# Tuning a minibinder against a TonB family protein

The target was a TonB family protein from Sporocytophaga: MHKIVFTASFLMFSSVVSFSQTSNKNFAVSKTKETSYVNGEDDLYGFIFKHLKYSEEAKAKKIEGEVMVSFFVEKDSSITNIKILRDMGYGCGDSIRALFKNIKYVPAQENGVAVRSNVMVNIPVRSH

The starting design was a 64-residue minibinder: SEAAIEREMRAALRRAMRRSRPGRGGRRRFAFAIRVPDDITDEAQRRIERLIFRLAEEFRRAAQ

Here is the predicted structure of the unmutated complex.
């Protein structure tokens, strides 16, 4: 009777060591937050379509296409390095560049620390 | 590394394309972002921009 009780105690001791190892690994989680337009993606396109200006030629020709813009969102929320990666002419790229100079984005974060991001936005354009 | 950046871009693009809605003529509203180092060189950034364009065009064609 007494020998069996001592054997069970040794087995319980081994189990405690295993739990300590597992607990440490499960608590280590890295946290990231992606950069975003301050009012979300649907409102980004609403802002673009409301404020994008078309040349008189673009309007007369009823143009349709896509413009691809790239820019940095800096740690302080400023917008830099605006580049038009795909243009369609009729001044659309320049109009989009001008619109994005003051666009409002929230910087990305890694574990609560702001980090620089490169953002790409594909923009359907339609002058009519 | 470039391979890690490309993997991150592909993942970000797949997420953006799942959120996107097709417009007239298959034109899409989508956006994505990647993190960039503070000390990135102009040359490395130009390579990233070419990669962004290439991957975005690849996904646009697949969605049509």
């Amino acid at each position: 009777m007494h020998k069996i009780v001592f054997t069970a105690s040794f087995l319980m001791f081994s189990s405690v060591v295993s739990f300590s190892q597992t607990s440490n690994k499960n608590f280590a989680v890295s946290k990231t937050k992606e950069t975003s337009y301050v009012n979300g993606e649907d409102d980004l396109y609403g802002f673009i379509f409301k404020h994008l200006k078309y040349s008189e030629e673009a309007k007369a020709k009823k143009i349709e296409g896509e413009v691809m813009v790239s820019f940095f969102v800096e740690k302080d929320s400023s917008i830099t390095n605006i580049k038009i990666l795909r243009d369609m002419g009729y001044g659309c790229g320049d109009s989009i560049r001008a619109l994005f100079k003051n666009i409002k984005y929230v910087p990305a974060q890694e574990n609560g620390v702001a980090v620089r991001s490169n953002v790409m936005v594909n923009i359907p354009v339609r002058s009519h | 590394s470039e391979a890690a950046i490309e993997r991150e871009m592909r993942a970000a693009l797949r997420r953006a394309m799942r959120r996107s809605r097709p417009g007239r003529g298959g034109r899409r509203r989508f956006a994505f972002a990647i993190r960039v180092p503070d000390d990135i060189t102009d040359e490395a950034q130009r390579r990233i921009e070419r990669l962004i364009f290439r991957l975005a065009e690849e996904f646009r064609r697949a969605a049509q």

No experiment stands behind the structures or binding outcomes here; all are predictions.

The site centred on the target strand running from Ser117 to Pro124. The binder's second strand lay alongside it, with Phe30, Phe32 and Ile34 making backbone hydrogen bonds to target Asn122, Met120 and Asn118. The binder's second helix covered a hydrophobic patch formed by target Met68, Leu85 and Met120. Around the edges, binder arginines paired with target Glu34, Glu64, Glu66 and Glu110.

Each mutant was built from, and compared with, the best design up to that point, called the parent sequence. Mutations were carried forward only when the mutant improved on it.

## 1. p.Phe32Leu

With p.Phe32Leu, the binder's predicted affinity for the target fell. Like phenylalanine, leucine at this second-strand position paired with the backbone of target Met120 and rested against that residue, although the binder shifted. The contacts leave the loss unexplained, but a broad aromatic ring may suit methionine better than a smaller, branched side chain does.

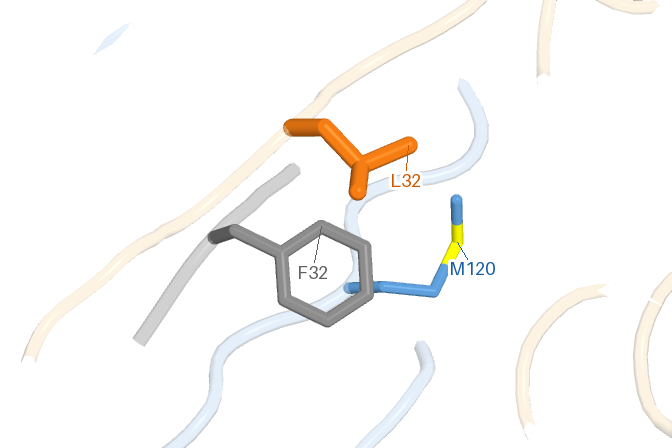
The p.Phe32Leu site beside target Met120, with the old side chain in gray, the new one in orange and the target in blue. The close-ups each come from a single predicted structure, whose polar contacts are dashed; a bond that most other predictions lack is treated as absent in the text.

## 2. p.Phe30Pro + p.Ile52Thr

The p.Phe30Pro + p.Ile52Thr mutant was predicted to bind far less strongly than the parent sequence. Binder residue 30 lost its backbone hydrogen bonds to target Tyr45 and Asn122, while Thr52 in the second helix kept target Met120 but lost Leu85. Proline has no amide hydrogen for strand pairing, and threonine offers less hydrophobic surface than isoleucine, so either could have contributed.

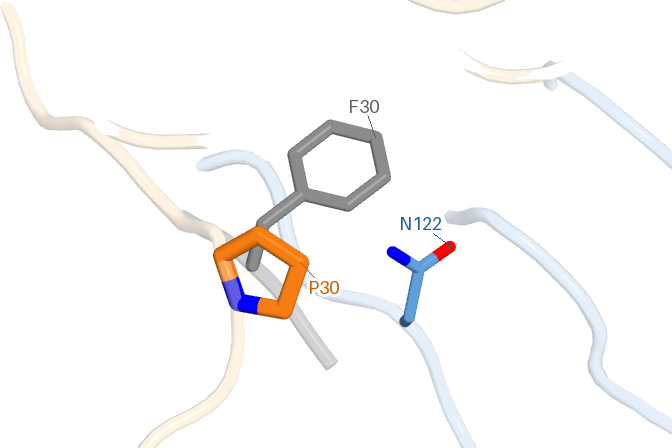
The p.Phe30Pro site near target Asn122, with the old binder laid onto the new pose.

## 3. p.Phe30Ile + p.Phe32Leu

Per the model, p.Phe30Ile + p.Phe32Leu probably impaired recognition of the target. Both strand positions kept their backbone hydrogen bonds, but Ile30 lacked the ring's packing against target Met120 and Asn122. Since p.Phe32Leu had already hurt on its own, the cost of the isoleucine remained uncertain.

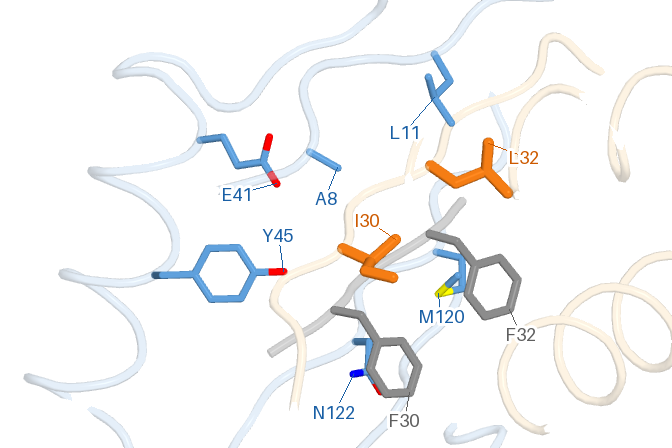
The p.Phe30Ile + p.Phe32Leu pair with target residues including Tyr45, Met120 and Asn122.

## 4. p.Arg24Gly + p.Ala31Val

With p.Arg24Gly + p.Ala31Val, the modelled binder appeared to bind less tightly. Glycine in the first strand removed a salt bridge to target Glu64. In the second strand, Val31 kept target Val121 and also reached Thr7 and Glu41 as the binder moved. New contacts near the target's N terminus apparently did not make up for those lost, including binder Phe30 against target Met120.

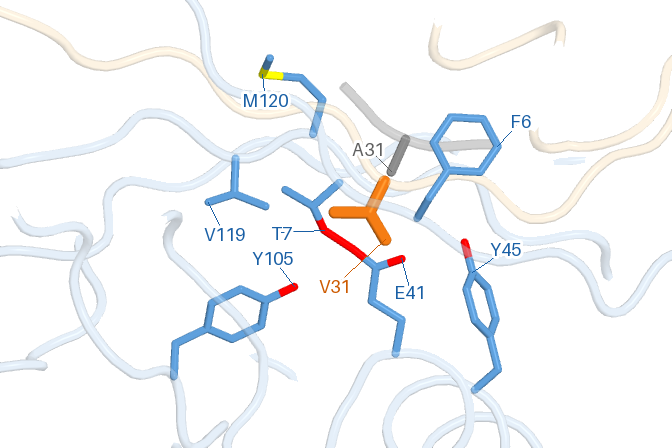
The p.Ala31Val site with target Thr7, Glu41 and neighbours, with the old binder superimposed on the new pose.

## 5. p.Arg29Phe + p.Ala56Ser

The predicted affinity conferred by p.Arg29Phe + p.Ala56Ser exceeded that of the parent sequence. In the binder's second strand, Arg29 had leaned on target Tyr45, Phe49 and Pro124. Phe29 settled against Leu44, Tyr45, Val121, Ile123 and Pro124, a largely nonpolar target surface that plausibly suits a ring better than a charge. In the second helix, Ser56 touched target Met68 as alanine had. The two effects were not separated, and both mutations were carried forward.

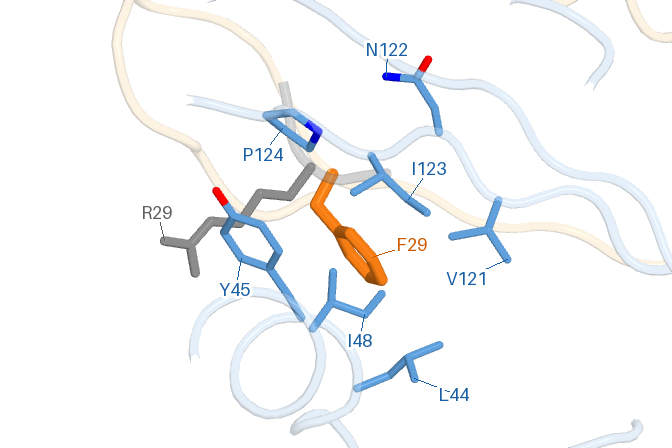
The p.Arg29Phe site among target Leu44, Tyr45, Ile48, Val121, Ile123 and Pro124.

## 6. p.Phe32Gln

With p.Phe32Gln, computed affinity dropped. Glutamine preserved the backbone pairing and packing with target Met120, while elsewhere binder Arg27 and Arg60 lost packing against target Glu64 and Arg86, respectively. Both a polar and an aliphatic replacement had now fallen short, suggesting that the ring itself mattered.

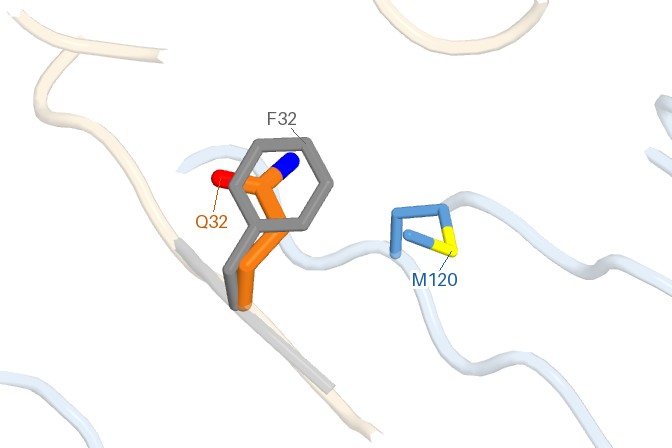
The p.Phe32Gln site beside target Met120.

## 7. p.Arg27His

The p.Arg27His mutant was expected to bind less strongly than the parent sequence. Arg27, in the binder's second strand, had formed salt bridges with target Glu64 and Glu66. Histidine covered the same surface but offered only a hydrogen bond to Glu66 in their place. A mostly neutral side chain is probably a poorer match for this acidic patch.

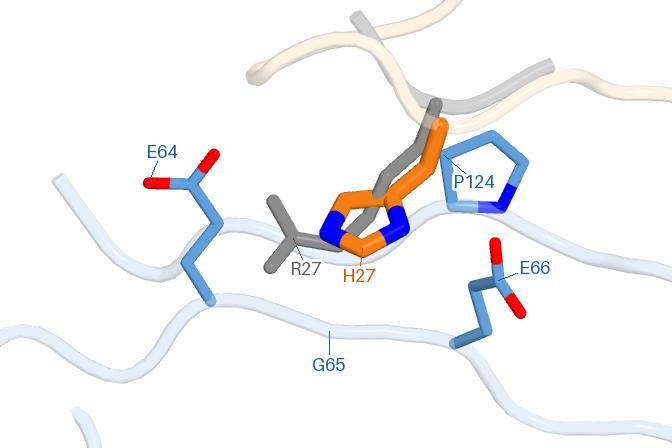
The p.Arg27His site with target Glu64, Gly65, Glu66 and Pro124.

## 8. p.Arg35Trp + p.Ala44Trp

According to the model, p.Arg35Trp + p.Ala44Trp probably weakened recognition. At the end of the binder's second strand, Trp35 still lay against target Glu110 and Val115 but could not keep the salt bridge to Glu110. Residue 44 in the second helix had no lasting target contact before or after. The binder shifted, and either bulky ring might have been responsible.

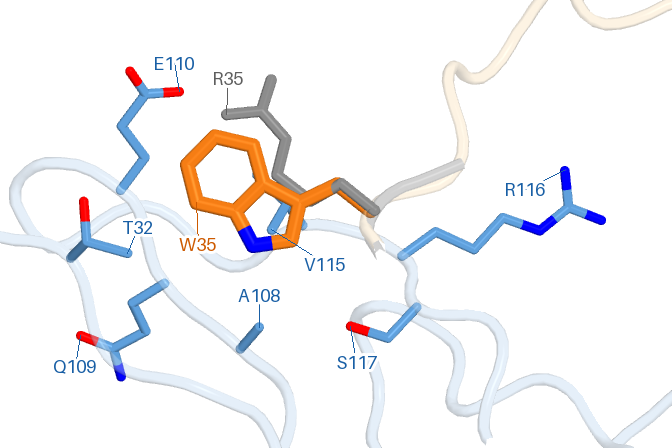
The p.Arg35Trp site with target Glu110, Val115 and surrounding residues.

## 9. p.Gly25Tyr + p.Glu57Trp

With p.Gly25Tyr + p.Glu57Trp, the binder appeared to bind far less tightly in the prediction. Tyr25 gained packing against target Arg126, which the loop glycine had only grazed, but binder Arg24 lost its own contact there. In the second helix, Trp57 stayed against target Arg86 without glutamate's salt bridge. Lost charge pairing, reduced loop flexibility or both could explain the decline.

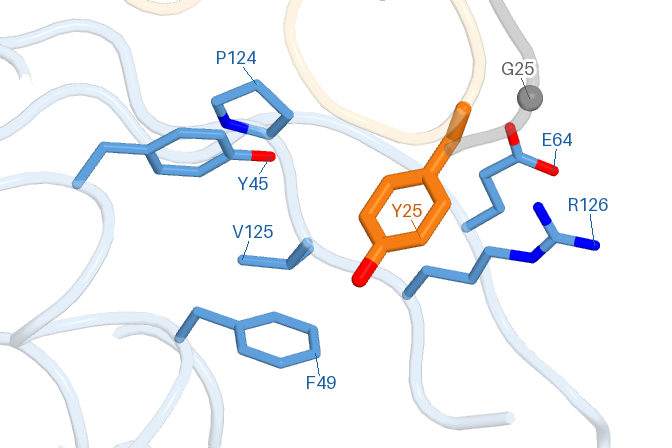
The p.Gly25Tyr site with target residues including Glu64, Pro124 and Arg126.

## 10. p.Arg35Pro + p.Phe53Val

The computed affinity conferred by p.Arg35Pro + p.Phe53Val roughly equalled that of the parent sequence. Pro35 gave up target Glu110 and Val115 and touched Phe13 instead. In the second helix, the smaller Val53 kept target Leu85 but no longer reached Met68 or Arg86. The salt bridge from binder position 35 thus looked dispensable, at least in this combination. Neither mutation was kept.

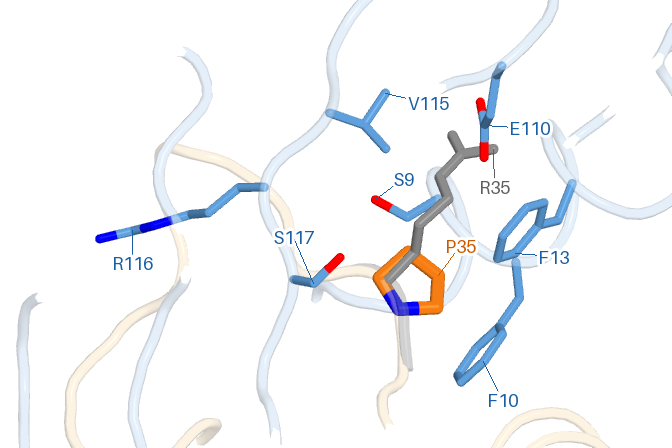
The p.Arg35Pro site with target Phe13, Glu110, Val115 and neighbours.

## 11. p.Arg21Glu

With p.Arg21Glu, predicted affinity fell sharply. Arg21, in the binder's first strand, had only brushed target Asp43 and Tyr45, and glutamate made no stable contact in the shifted complex. Such faint contacts hardly explain so large a loss. One possibility is repulsion between the new negative charge and the target's acidic run of Glu41, Asp42 and Asp43.

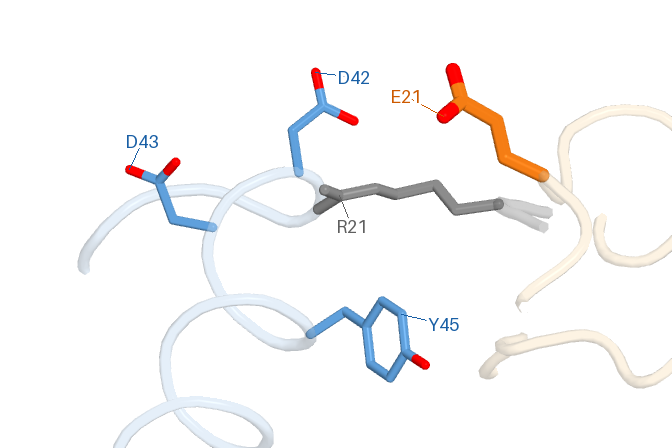
The p.Arg21Glu site near target Asp42, Asp43 and Tyr45.

## 12. p.Phe30Ala + p.Phe53Met

The p.Phe30Ala + p.Phe53Met mutant was modelled as binding much less strongly than the parent sequence. Ala30 retained backbone pairing with target Asn122 but lost the ring's packing against Met120 and Asn122. Met53 kept the same target partners as phenylalanine: Met68, Leu85 and Arg86. That makes binder position 30 the likelier cause, although it was not tested alone.

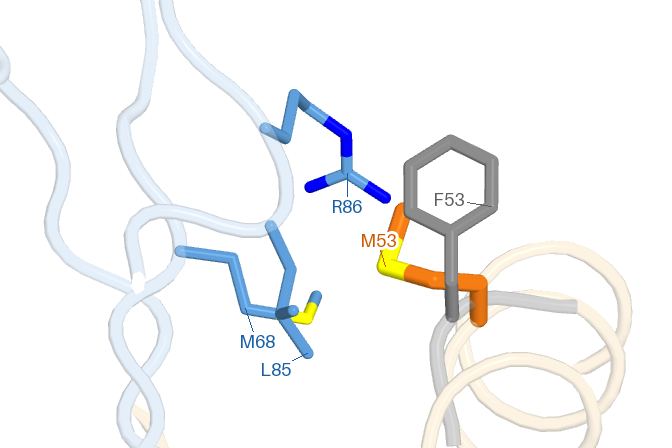
The p.Phe53Met site with target Met68, Leu85 and Arg86.

## 13. p.Phe53Val

Per the model, p.Phe53Val probably left recognition about intact. As in mutant 10, valine held on to target Leu85 while giving up Met68 and Arg86. This helix position seemed not to need a ring, which strengthened the suspicion about binder Ala30 in mutant 12. The parent sequence kept Phe53.

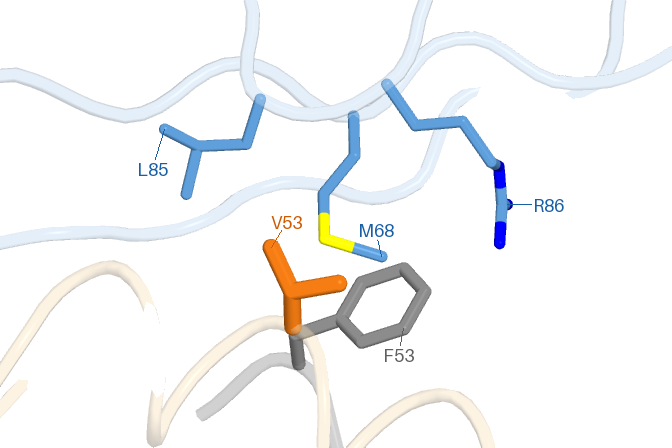
The p.Phe53Val site with target Met68, Leu85 and Arg86.

## 14. p.Ile52Met

With p.Ile52Met, the modelled binder appeared to bind more tightly. Isoleucine in the second helix had touched target Leu85 and Met120, whereas methionine lay against Asn118 and Met120. Its longer, flexible side chain may fit better along the target strand. The binder also shifted, and its Arg19 gained a salt bridge to target Glu41. Met52 joined the parent sequence.

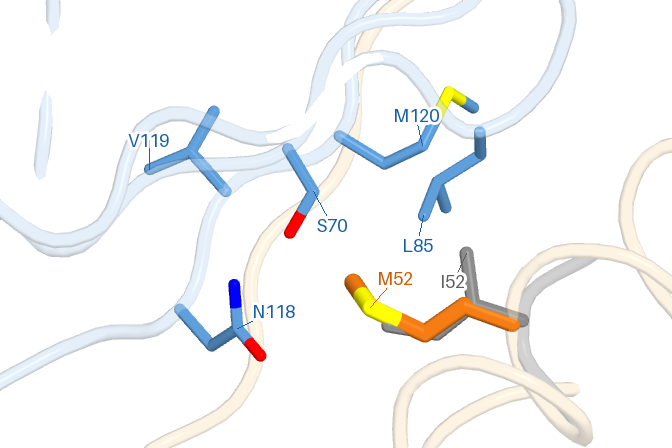
The p.Ile52Met site with target Ser70, Leu85, Asn118, Val119 and Met120.

## 15. p.Phe30Tyr + p.Val36Ala

The predicted affinity with p.Phe30Tyr + p.Val36Ala about matched that of the parent sequence. Tyr30 preserved the packing against target Met120 and Asn122 and the strand pairing, consistent with either aromatic ring serving there. In the following loop, Ala36 kept valine's contacts, including backbone pairing with target Arg116, and added Phe72. Neither mutation was carried forward.

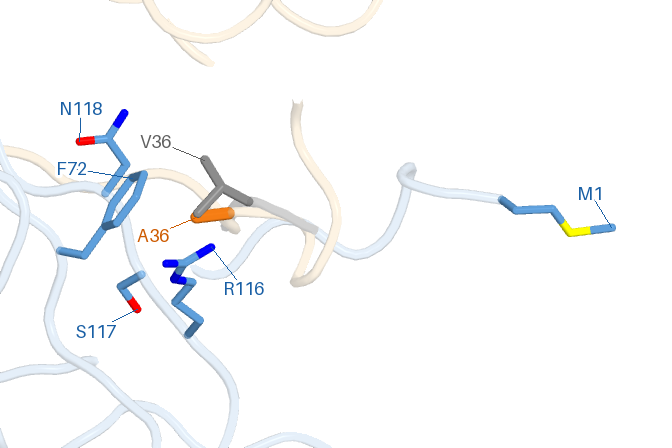
The p.Val36Ala site with target Phe72, Arg116, Ser117 and Asn118.

## 16. p.Gly23Asp + p.Ser56Ala

With p.Gly23Asp + p.Ser56Ala, computed affinity stayed about where it was. Residue 23 in the first strand only skimmed target Tyr45 and Pro124 in either form, and the restored Ala56 still touched target Met68. This hinted that binder Phe29 had mattered more than Ser56 in mutant 5, though the accompanying mutation prevented a clean test. The parent sequence was unchanged.

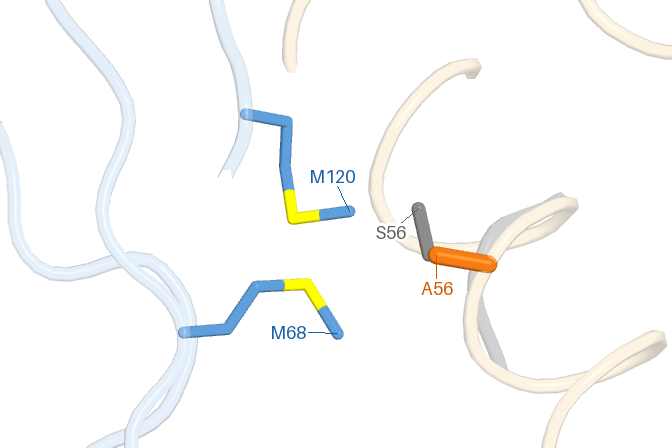
The p.Ser56Ala site with target Met68 and Met120.

## 17. p.Arg21Gln + p.Glu49Arg

The p.Arg21Gln + p.Glu49Arg mutant was predicted to bind more strongly than the parent sequence. Binder Arg21 had by now formed a salt bridge with target Asp42. Gln21 instead hydrogen-bonded to that residue's backbone and rested on target Tyr45, while binder Arg19 switched from target Glu41 to Asp42. Unlike the glutamate tried earlier, a neutral amide could presumably approach this acidic patch without repulsion.

In the second helix, Arg49 stayed against target Lys83 and Leu85 but lost the salt bridge to Lys83, which offers no obvious reason for a gain. Neither mutation could be credited alone, and both were kept.

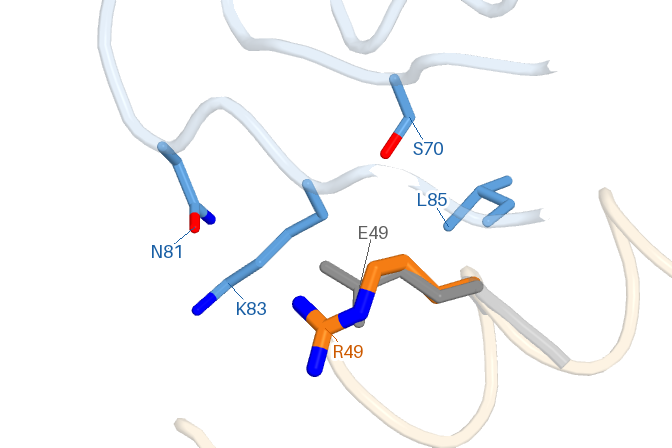
The p.Glu49Arg site with target Ser70, Asn81, Lys83 and Leu85.

## The final design and what the target favors

The best design carried p.Arg21Gln + p.Arg29Phe + p.Glu49Arg + p.Ile52Met + p.Ala56Ser. It was predicted to bind far better than the starting design, with a confidently modelled interface.

Its sequence was: SEAAIEREMRAALRRAMRRSQPGRGGRRFFAFAIRVPDDITDEAQRRIRRLMFRLSEEFRRAAQ

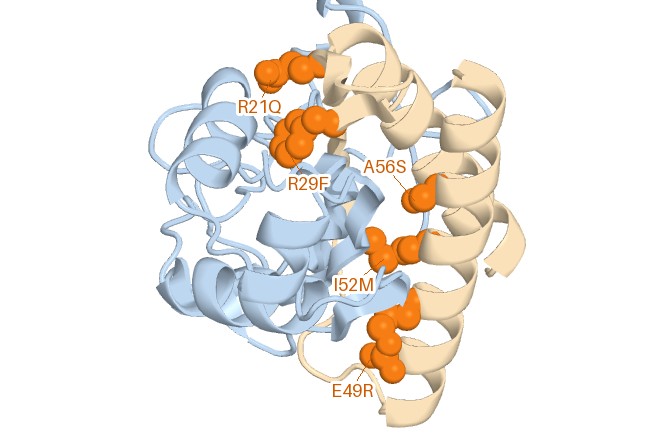
The final complex, with the target in pale blue, the binder in pale orange and the side chains that differ from the start as orange spheres.

The predictions favored a binder strand paired with the target backbone from Asn118 to Asn122 and furnished with aromatic side chains. That meant phenylalanine at binder position 29 for the nonpolar surface around target Leu44, Tyr45 and Ile123, phenylalanine or tyrosine at 30, and phenylalanine at 32 over target Met120. On the binder's second helix, they preferred methionine to isoleucine at 52, while accepting valine at 53 and either alanine or serine at 56.

Around that core, they favored arginine at binder position 27 facing target Glu64 and Glu66, and the combination of binder Gln21 and Arg49. They argued against a negative charge at 21 and against leucine or glutamine at 32. Mutants that removed the ring at 30, or the salt bridges of binder Arg24 or Glu57, also fared worse. Each of those carried a second mutation, so preserving these features is a cautious reading of the predictions.